The starting design is a 64-residue, three-helix minibinder that sits against a largely hydrophobic stretch of a bacterial AhpC/TSA family protein. Every structure and every change in binding described here comes from computation, not experiment.

Target sequence: MKGGHQPVGTKQMQSKLKTGDNAPDFTFDTPWEGGLKFYQVADGMPSVIIFLRYKGCPVCQLQMVDLRRDIDILKSRGAQVFVILQSSPYTVDSWTNKEDWPFLIICDPEGSIYQLYHVSTGNPIRLIHPAVLATGIKARFRGFKHGKFEGKETQLPAAFVIDRSKTICFAHYGKNATDVPKPAVLASYI

Starting binder: MSEGEKEERKRLRKEAIRLLKEAMKKAGQESEEAVEEFRRRAKGYTIELLKLAIERLENILARQ

Co-folded model of the target and the binder:
Amino acid sequence: MKGGHQPVGTKQMQSKLKTGDNAPDFTFDTPWEGGLKFYQVADGMPSVIIFLRYKGCPVCQLQMVDLRRDIDILKSRGAQVFVILQSSPYTVDSWTNKEDWPFLIICDPEGSIYQLYHVSTGNPIRLIHPAVLATGIKARFRGFKHGKFEGKETQLPAAFVIDRSKTICFAHYGKNATDVPKPAVLASYI
Amino acid sequence: MSEGEKEERKRLRKEAIRLLKEAMKKAGQESEEAVEEFRRRAKGYTIELLKLAIERLENILARQ
């Protein structure tokens, strides 16, 4: 069953990942270390993967800070937590230090991991949804400033919970830039 | 709110709708339903929300 009419032609249709699917392995860079493999880093552990948009987006900055504040419920259940951005390692390294984050930041400026997990862009109307605009105001109020634009502006977020056997236990494809499940929701699938 | 504020909101709504249509066209995702949904929604937006919507649509257009 397809959700909407995203692809052009039948040959280009891609299915969203769902509960029961194997989570694809991938090679990734953090801002500070390159060439890491997801299966190796997460060996023996459940994983939470959260796809956001890019570092310069105040909504993404707020989401990362709120995740940091609330992460203990995920870590207490033994999960390795990954946040994926369209930002380059240089952009993120210029903004923050490794020690400031209790999760791994993955830099995917080419979008290859987004494509692998079928995390797509959306209609521009989704970026001007009232919740997105309100969260943007909240982020500015908390002092987050818009930085460099990176990747595709209409990129949507997603979140996955993956068990020790690398099977997806929960898959959520966000309907707009703010649509990311809370840590407590994600933890309930660990 | 004043008559000037009501007129500014109307002007900003029209601009946001124009930009939304253009952004959807460039993305290959034109939808009259989405435009009408936004038109209805935008009647309730404050000036600040409308300005943010315009800013985001302009950024989408600039980066396509």

The binder's first helix covers target Pro124, its second lies against Ile125, and its third runs past Leu133 and Ile137 to a target loop containing Phe149. All three converge on target Ile128. Around this greasy center, binder Gln29, Tyr45, Arg56 and Arg63 form hydrogen bonds with the target's backbone, and binder Glu55 pairs with target Arg140. This design is the first baseline, and a mutant replaces it only by scoring better.

## Mutant 1: Gln29Asp and Phe38Tyr

Together, Gln29Asp and Phe38Tyr underperform badly in silico. In the baseline, loop residue Gln29 hydrogen-bonds to target Asn123, while Phe38 on helix 2 rests against target Ile125 and Ile128. The mutant cannot be placed reliably on the target, so there are no new contacts to inspect. Adding a charge and a hydroxyl near a hydrophobic surface may be costly.

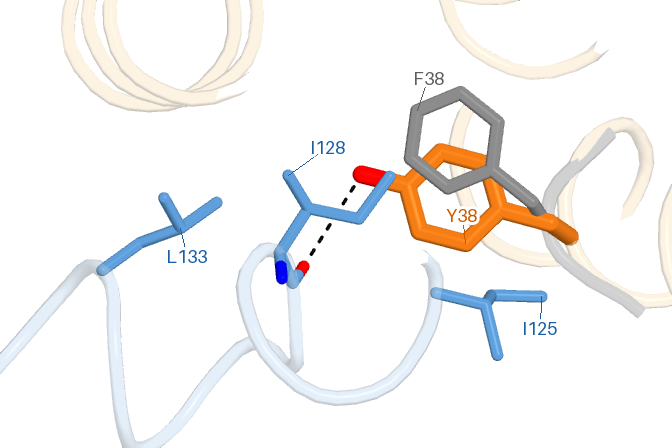
Phe38Tyr beside target Ile125, Ile128 and Leu133, with the old side chain in gray, the new one in orange and target residues in blue. Throughout, dashed lines are the polar contacts of just the one model drawn; a bond that most other predictions lack is treated as absent in the text.

## Mutant 2: Met24Gln

Met24Gln comes out level with the baseline in the prediction. On helix 1, glutamine keeps methionine's contacts with target Asn123 and Pro124 and adds a hydrogen bond to Asn123. That bond may only repay the cost of taking the amide away from water. Methionine stays.

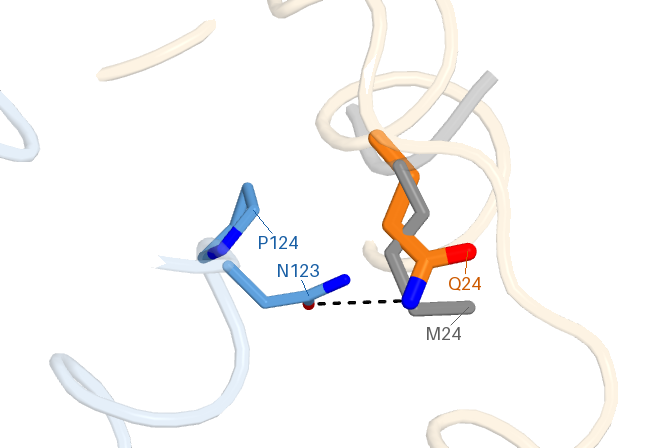
Met24Gln next to target Asn123 and Pro124.

## Mutant 3: Tyr45His

By the score, Tyr45His makes little difference and is not kept. The loop tyrosine hydrogen-bonds to the backbone of target Ile128 and leans on Pro130 and Leu133, whereas the shorter histidine only grazes the latter pair. Binder Arg56 also loses its bond to target Leu127. The contacts do not explain why these losses are tolerated.

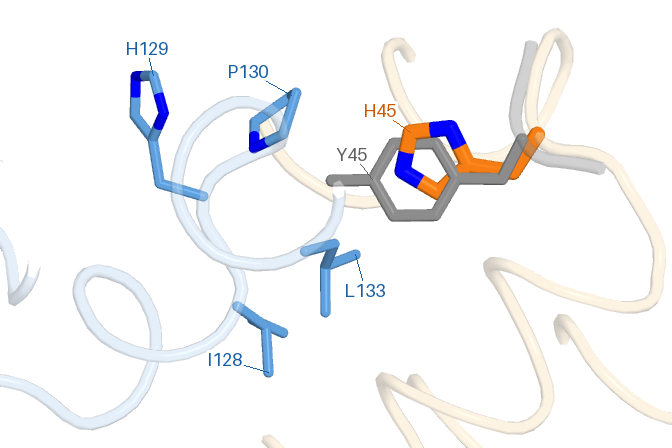
Tyr45His with target Ile128, His129, Pro130 and Leu133.

## Mutant 4: Phe38Tyr

On its own, Phe38Tyr is expected to hurt. The ring still meets target Ile128 but leaves Ile125, as does binder Glu37, and binder Tyr45 loses its backbone hydrogen bond to the target. A hydroxyl probably fits poorly among these isoleucines. The setback is smaller than in mutant 1, suggesting that Gln29Asp adds to the damage there.

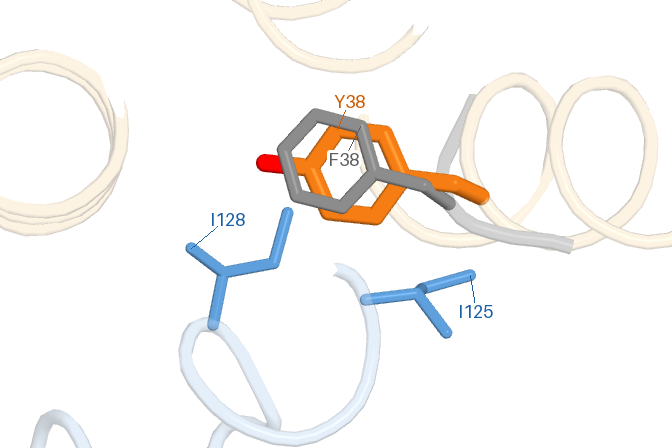
Phe38Tyr against target Ile125 and Ile128.

## Mutant 5: Met24Tyr

Met24Tyr comes out behind in the prediction. Tyrosine retains the contacts with target Asn123 and Pro124 and reaches Ile125 too, but binder Gln29 loses its hydrogen bonds to Asn123 and binder Phe38 parts from Ile125. Since the slimmer glutamine is tolerated here, the ring's bulk may be displacing its neighbors.

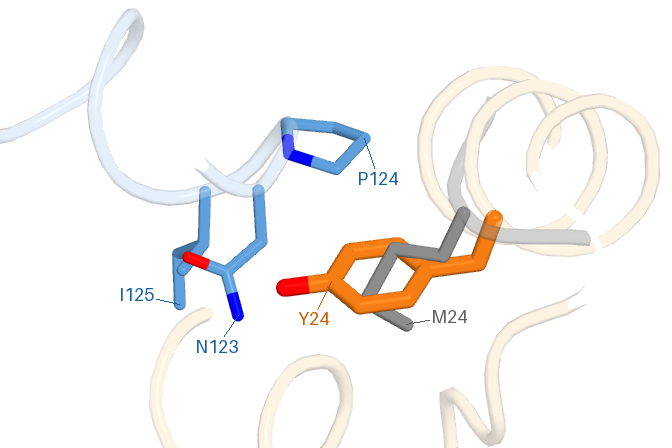
Met24Tyr alongside target Asn123, Pro124 and Ile125.

## Mutant 6: Leu57Trp

Leu57Trp is far inferior by the score. Leu57, on helix 3, is part of the pocket around target Ile128, and with tryptophan there the model finds no dependable bound arrangement. The likely problem is size: an indole is hydrophobic, but it needs much more room than leucine.

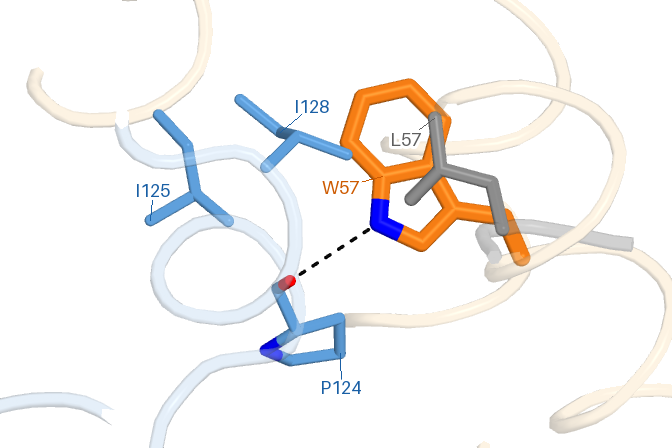
Leu57Trp near target Pro124, Ile125 and Ile128.

## Mutant 7: Ile60His and Arg63Lys

The combination of Ile60His and Arg63Lys underperforms in silico. Ile60, late in helix 3, touches target Pro124, Leu127, Glu153 and Thr154, while the more polar histidine keeps only Leu127 and Glu153. In the binder's tail, lysine stays against target Phe149 but lacks arginine's hydrogen bond to its backbone. Either edit could be responsible.

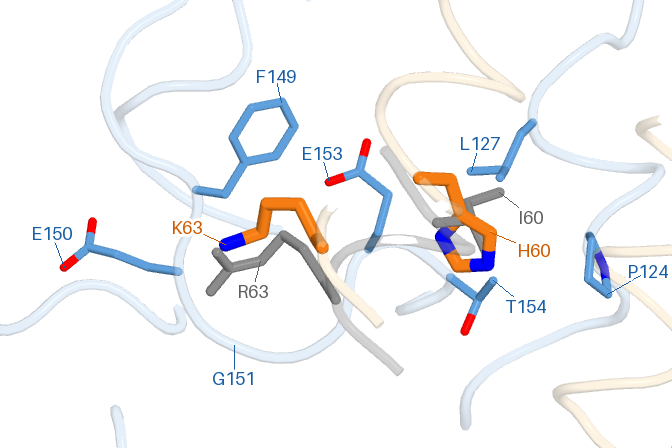
Ile60His and Arg63Lys among target Pro124, Leu127, Phe149, Glu153 and Thr154.

## Mutant 8: Ala23Val

Ala23Val is expected neither to help nor to hurt. Like alanine, valine contacts target Pro124 from helix 1. Nearby, binder Gln29 gains contact with that proline and gives up its bond to the backbone of target Asn123. The extra bulk seems to reshuffle the interface without improving it, and alanine remains.

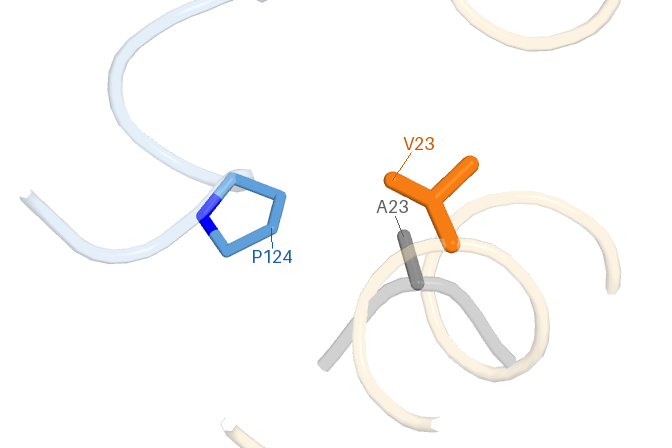
Ala23Val facing target Pro124.

## Mutant 9: Glu37Asp and Glu55Leu

With Glu37Asp and Glu55Leu, the design falls behind in the prediction. Glu37 on helix 2 lies against target Ile125, and Glu55 on helix 3 forms a salt bridge with target Arg140. Neither replacement keeps a lasting hold on the target. Aspartate is presumably too short and leucine has no charge to offer, but their costs cannot be separated.

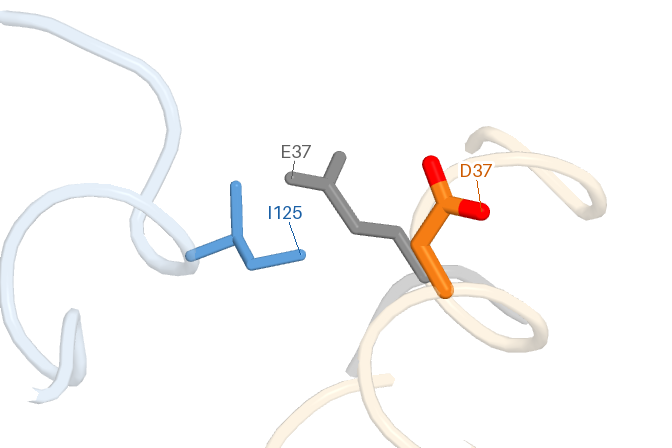
Glu37Asp beside target Ile125.

## Mutant 10: Ala53Ser

Ala53Ser roughly ties with the baseline in silico and is not adopted. Serine sits against target Ile128 just as alanine does, and the other contacts hold. This helix 3 site apparently accepts a hydroxyl on a small side chain.

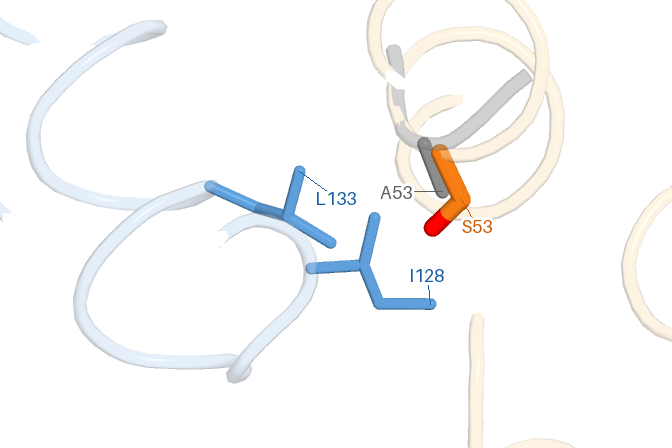
Ala53Ser with target Ile128 and Leu133.

## Mutant 11: Ala23Ile

By the score, Ala23Ile is inferior to the baseline. Isoleucine still meets target Pro124, and binder Gln29 loses its bond to the backbone of target Asn123. Valine causes that same loss without penalty, so the bond alone is no explanation. Isoleucine may simply exceed the available space.

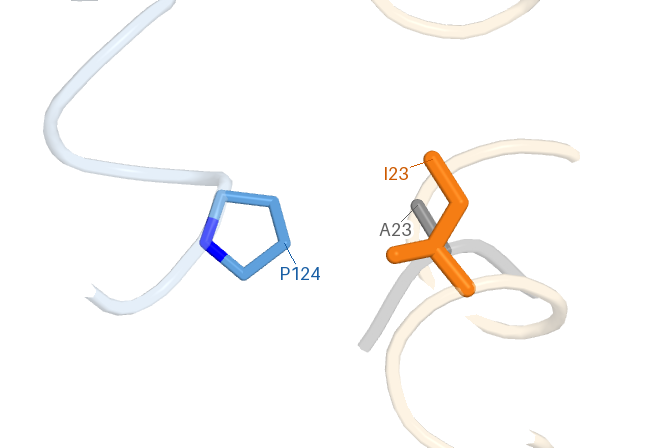
Ala23Ile next to target Pro124.

## Mutant 12: Gln29Leu and Arg41Leu

Pairing Gln29Leu with Arg41Leu is expected to hurt. Leu29 still bonds to target Asn123 through its own backbone, but its side chain can only rest against that residue. On helix 2, Leu41 preserves arginine's contact with target Pro130. The lost glutamine hydrogen bond is a plausible cause, though neither edit is tested alone.

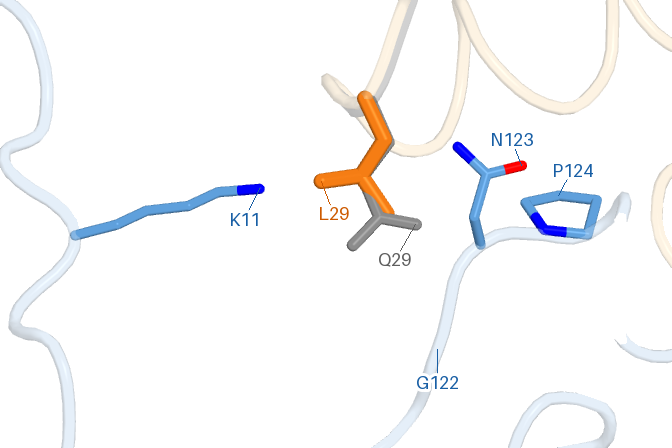
Gln29Leu near target Lys11, Gly122, Asn123 and Pro124.

## Mutant 13: Ala27Tyr and Ile60Phe

Ala27Tyr and Ile60Phe together outperform the baseline in silico. Where Ala27 on helix 1 only brushes target Pro124, tyrosine lies along Gly122, Asn123 and Pro124 and hydrogen-bonds to Thr121. Phe60 keeps isoleucine's target partners: Pro124, Leu127, Glu153 and Thr154. Wider coverage of the target loop may outweigh the loss of binder Leu20 and Met24 from Pro124, but the credit belongs to the pair. Both edits enter the new baseline.

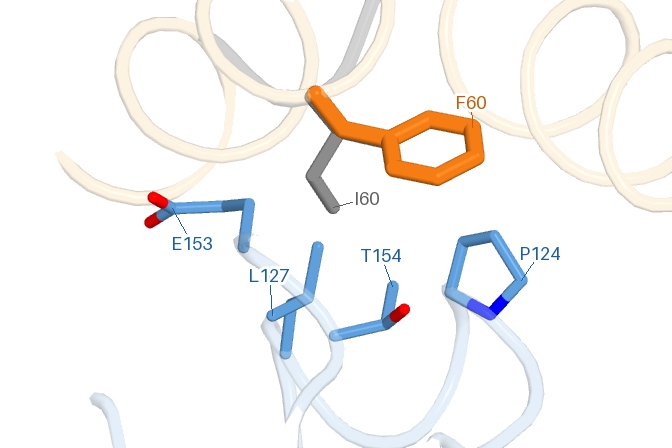
Ile60Phe among target Pro124, Leu127, Glu153 and Thr154.

## Mutant 14: Leu49Phe

Leu49Phe comes out ahead in the prediction and is carried forward. In the current baseline, this helix 3 leucine touches target Leu133 and Ile137, and phenylalanine adds Ala134. The ring may fit this face of the target helix better. The gain comes even though binder Arg56 loses a bond to the backbone of target Val132 and approaches the like-charged target Arg53.

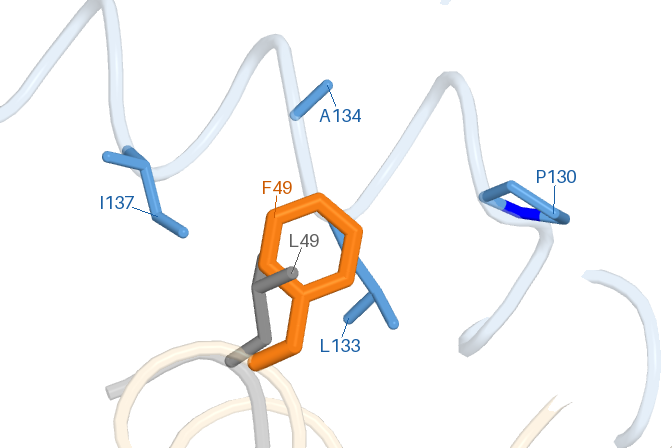
Leu49Phe with target Pro130, Leu133, Ala134 and Ile137.

## Mutant 15: Arg41Trp

Arg41Trp is superior by the score and joins the baseline. Arginine touches only target Pro130, while tryptophan spans Ile125, His129 and Pro130. Binder Tyr45 also regains its contact with Pro130 and its bond to the backbone of target Ile128. The broad indole probably covers surface that a narrow side chain leaves exposed, which fits leucine reaching only Pro130 in mutant 12.

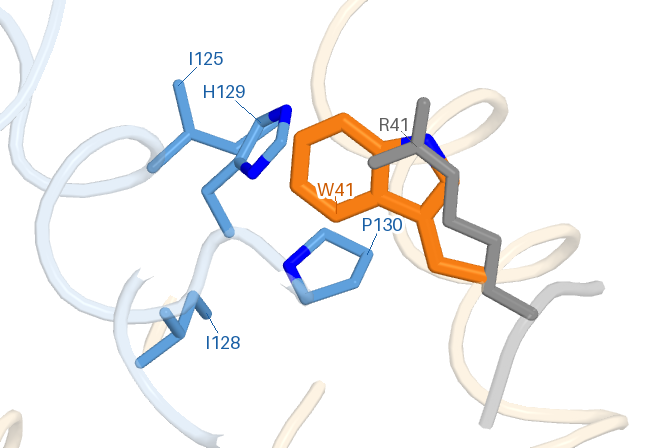
Arg41Trp beside target Ile125, Ile128, His129 and Pro130.

## Mutant 16: Leu20Phe and Tyr27Leu

Leu20Phe with Tyr27Leu lands far behind in the prediction. On helix 1, Phe20 keeps leucine's contacts with target Ile125 and Ile128 and adds Pro124. Leu27, however, holds only Pro124, giving up tyrosine's coverage of target Thr121 through Asn123 and its hydrogen bonds there. Losing that loop is a likely cost, although crowding by Phe20 could contribute.

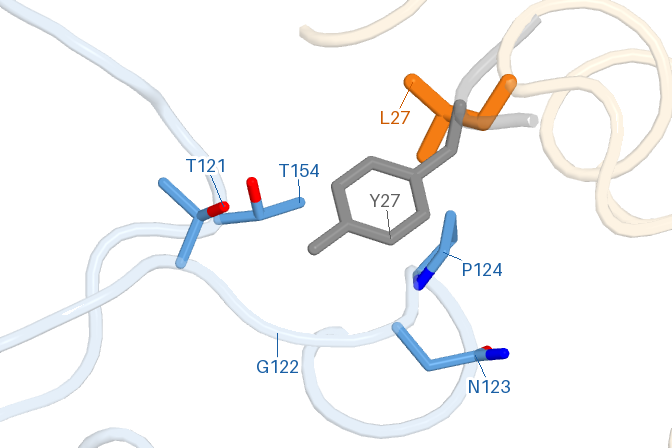
Tyr27Leu with target Thr121, Gly122, Asn123, Pro124 and Thr154.

## Mutant 17: Ala34Val and Ala53Leu

Ala34Val and Ala53Leu together are expected to hurt severely. In the baseline, Ala34 on helix 2 just skims target Ile125, and Ala53 nestles against target Ile128 and Leu133. The mutant yields no trustworthy model of the complex. Overfilling is a reasonable guess, given that the smaller serine is tolerated at position 53, but either edit could be at fault.

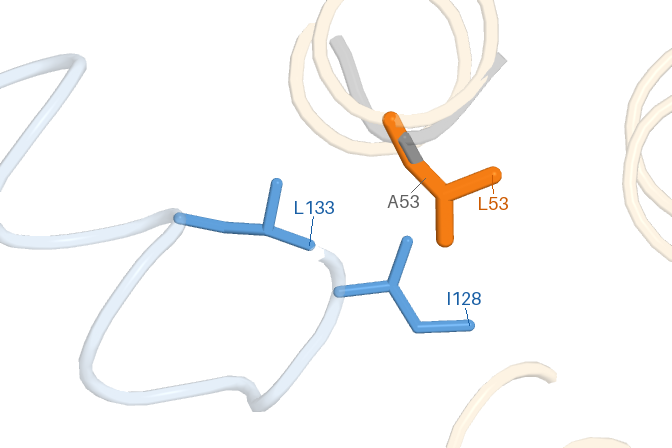
Ala53Leu facing target Ile128 and Leu133.

## Mutant 18: Phe49Gln

Phe49Gln performs about as well as the baseline in silico, so phenylalanine stays. Glutamine contacts target Leu133 and Ile137 but drops Ala134. This tempers the reading of mutant 14, because neither the ring nor the Ala134 contact appears essential. The contacts do not explain why glutamine matches phenylalanine when leucine does not.

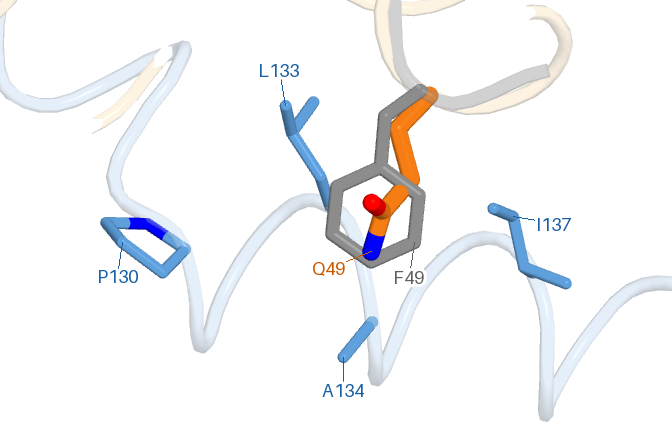
Phe49Gln near target Pro130, Leu133, Ala134 and Ile137.

## The final design and what the target wants

The best design is mutant 15, which carries Ala27Tyr, Arg41Trp, Leu49Phe and Ile60Phe. It far outperforms the starting design in silico, and its interface is predicted with confidence.

Final binder: MSEGEKEERKRLRKEAIRLLKEAMKKYGQESEEAVEEFRRWAKGYTIEFLKLAIERLENFLARQ

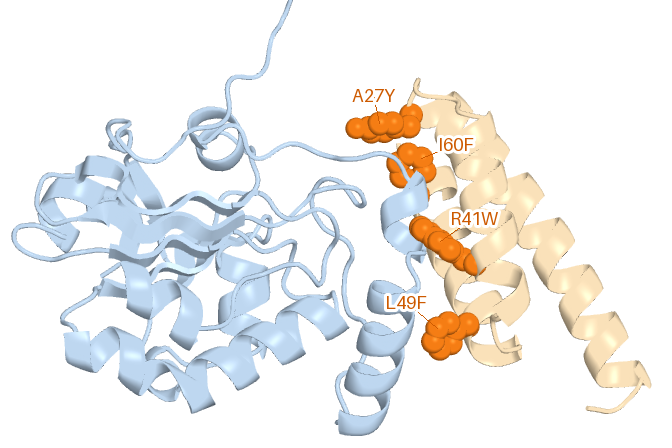
The whole final complex, with the target in pale blue, the binder in pale orange and side chains that differ from the start as orange spheres.

The predictions favor a snug hydrophobic pocket for target Ile128, built from binder Leu20, Phe38, Ala53 and Leu57. They favor small side chains at binder positions 23 and 53, and a slender one at 24.

Around that center, large rings fare better: binder Tyr27 along target Thr121 to Pro124, introduced together with Phe60 beside target Leu127, and binder Trp41 across target Ile125, His129 and Pro130. Binder position 49 accepts phenylalanine or glutamine. The predictions also favor keeping binder Gln29, Glu55 and Arg63, whose polar partners in the final model include target Asn123, Arg140 and Glu153 respectively, though that evidence comes from paired edits.

They disfavor tryptophan at binder position 57, a hydroxyl on Phe38, isoleucine at 23, tyrosine at 24, and enlarging 34 and 53 together. In these models, added bulk pays where it can spread over the edges of the site and tends to cost where the fit is already close.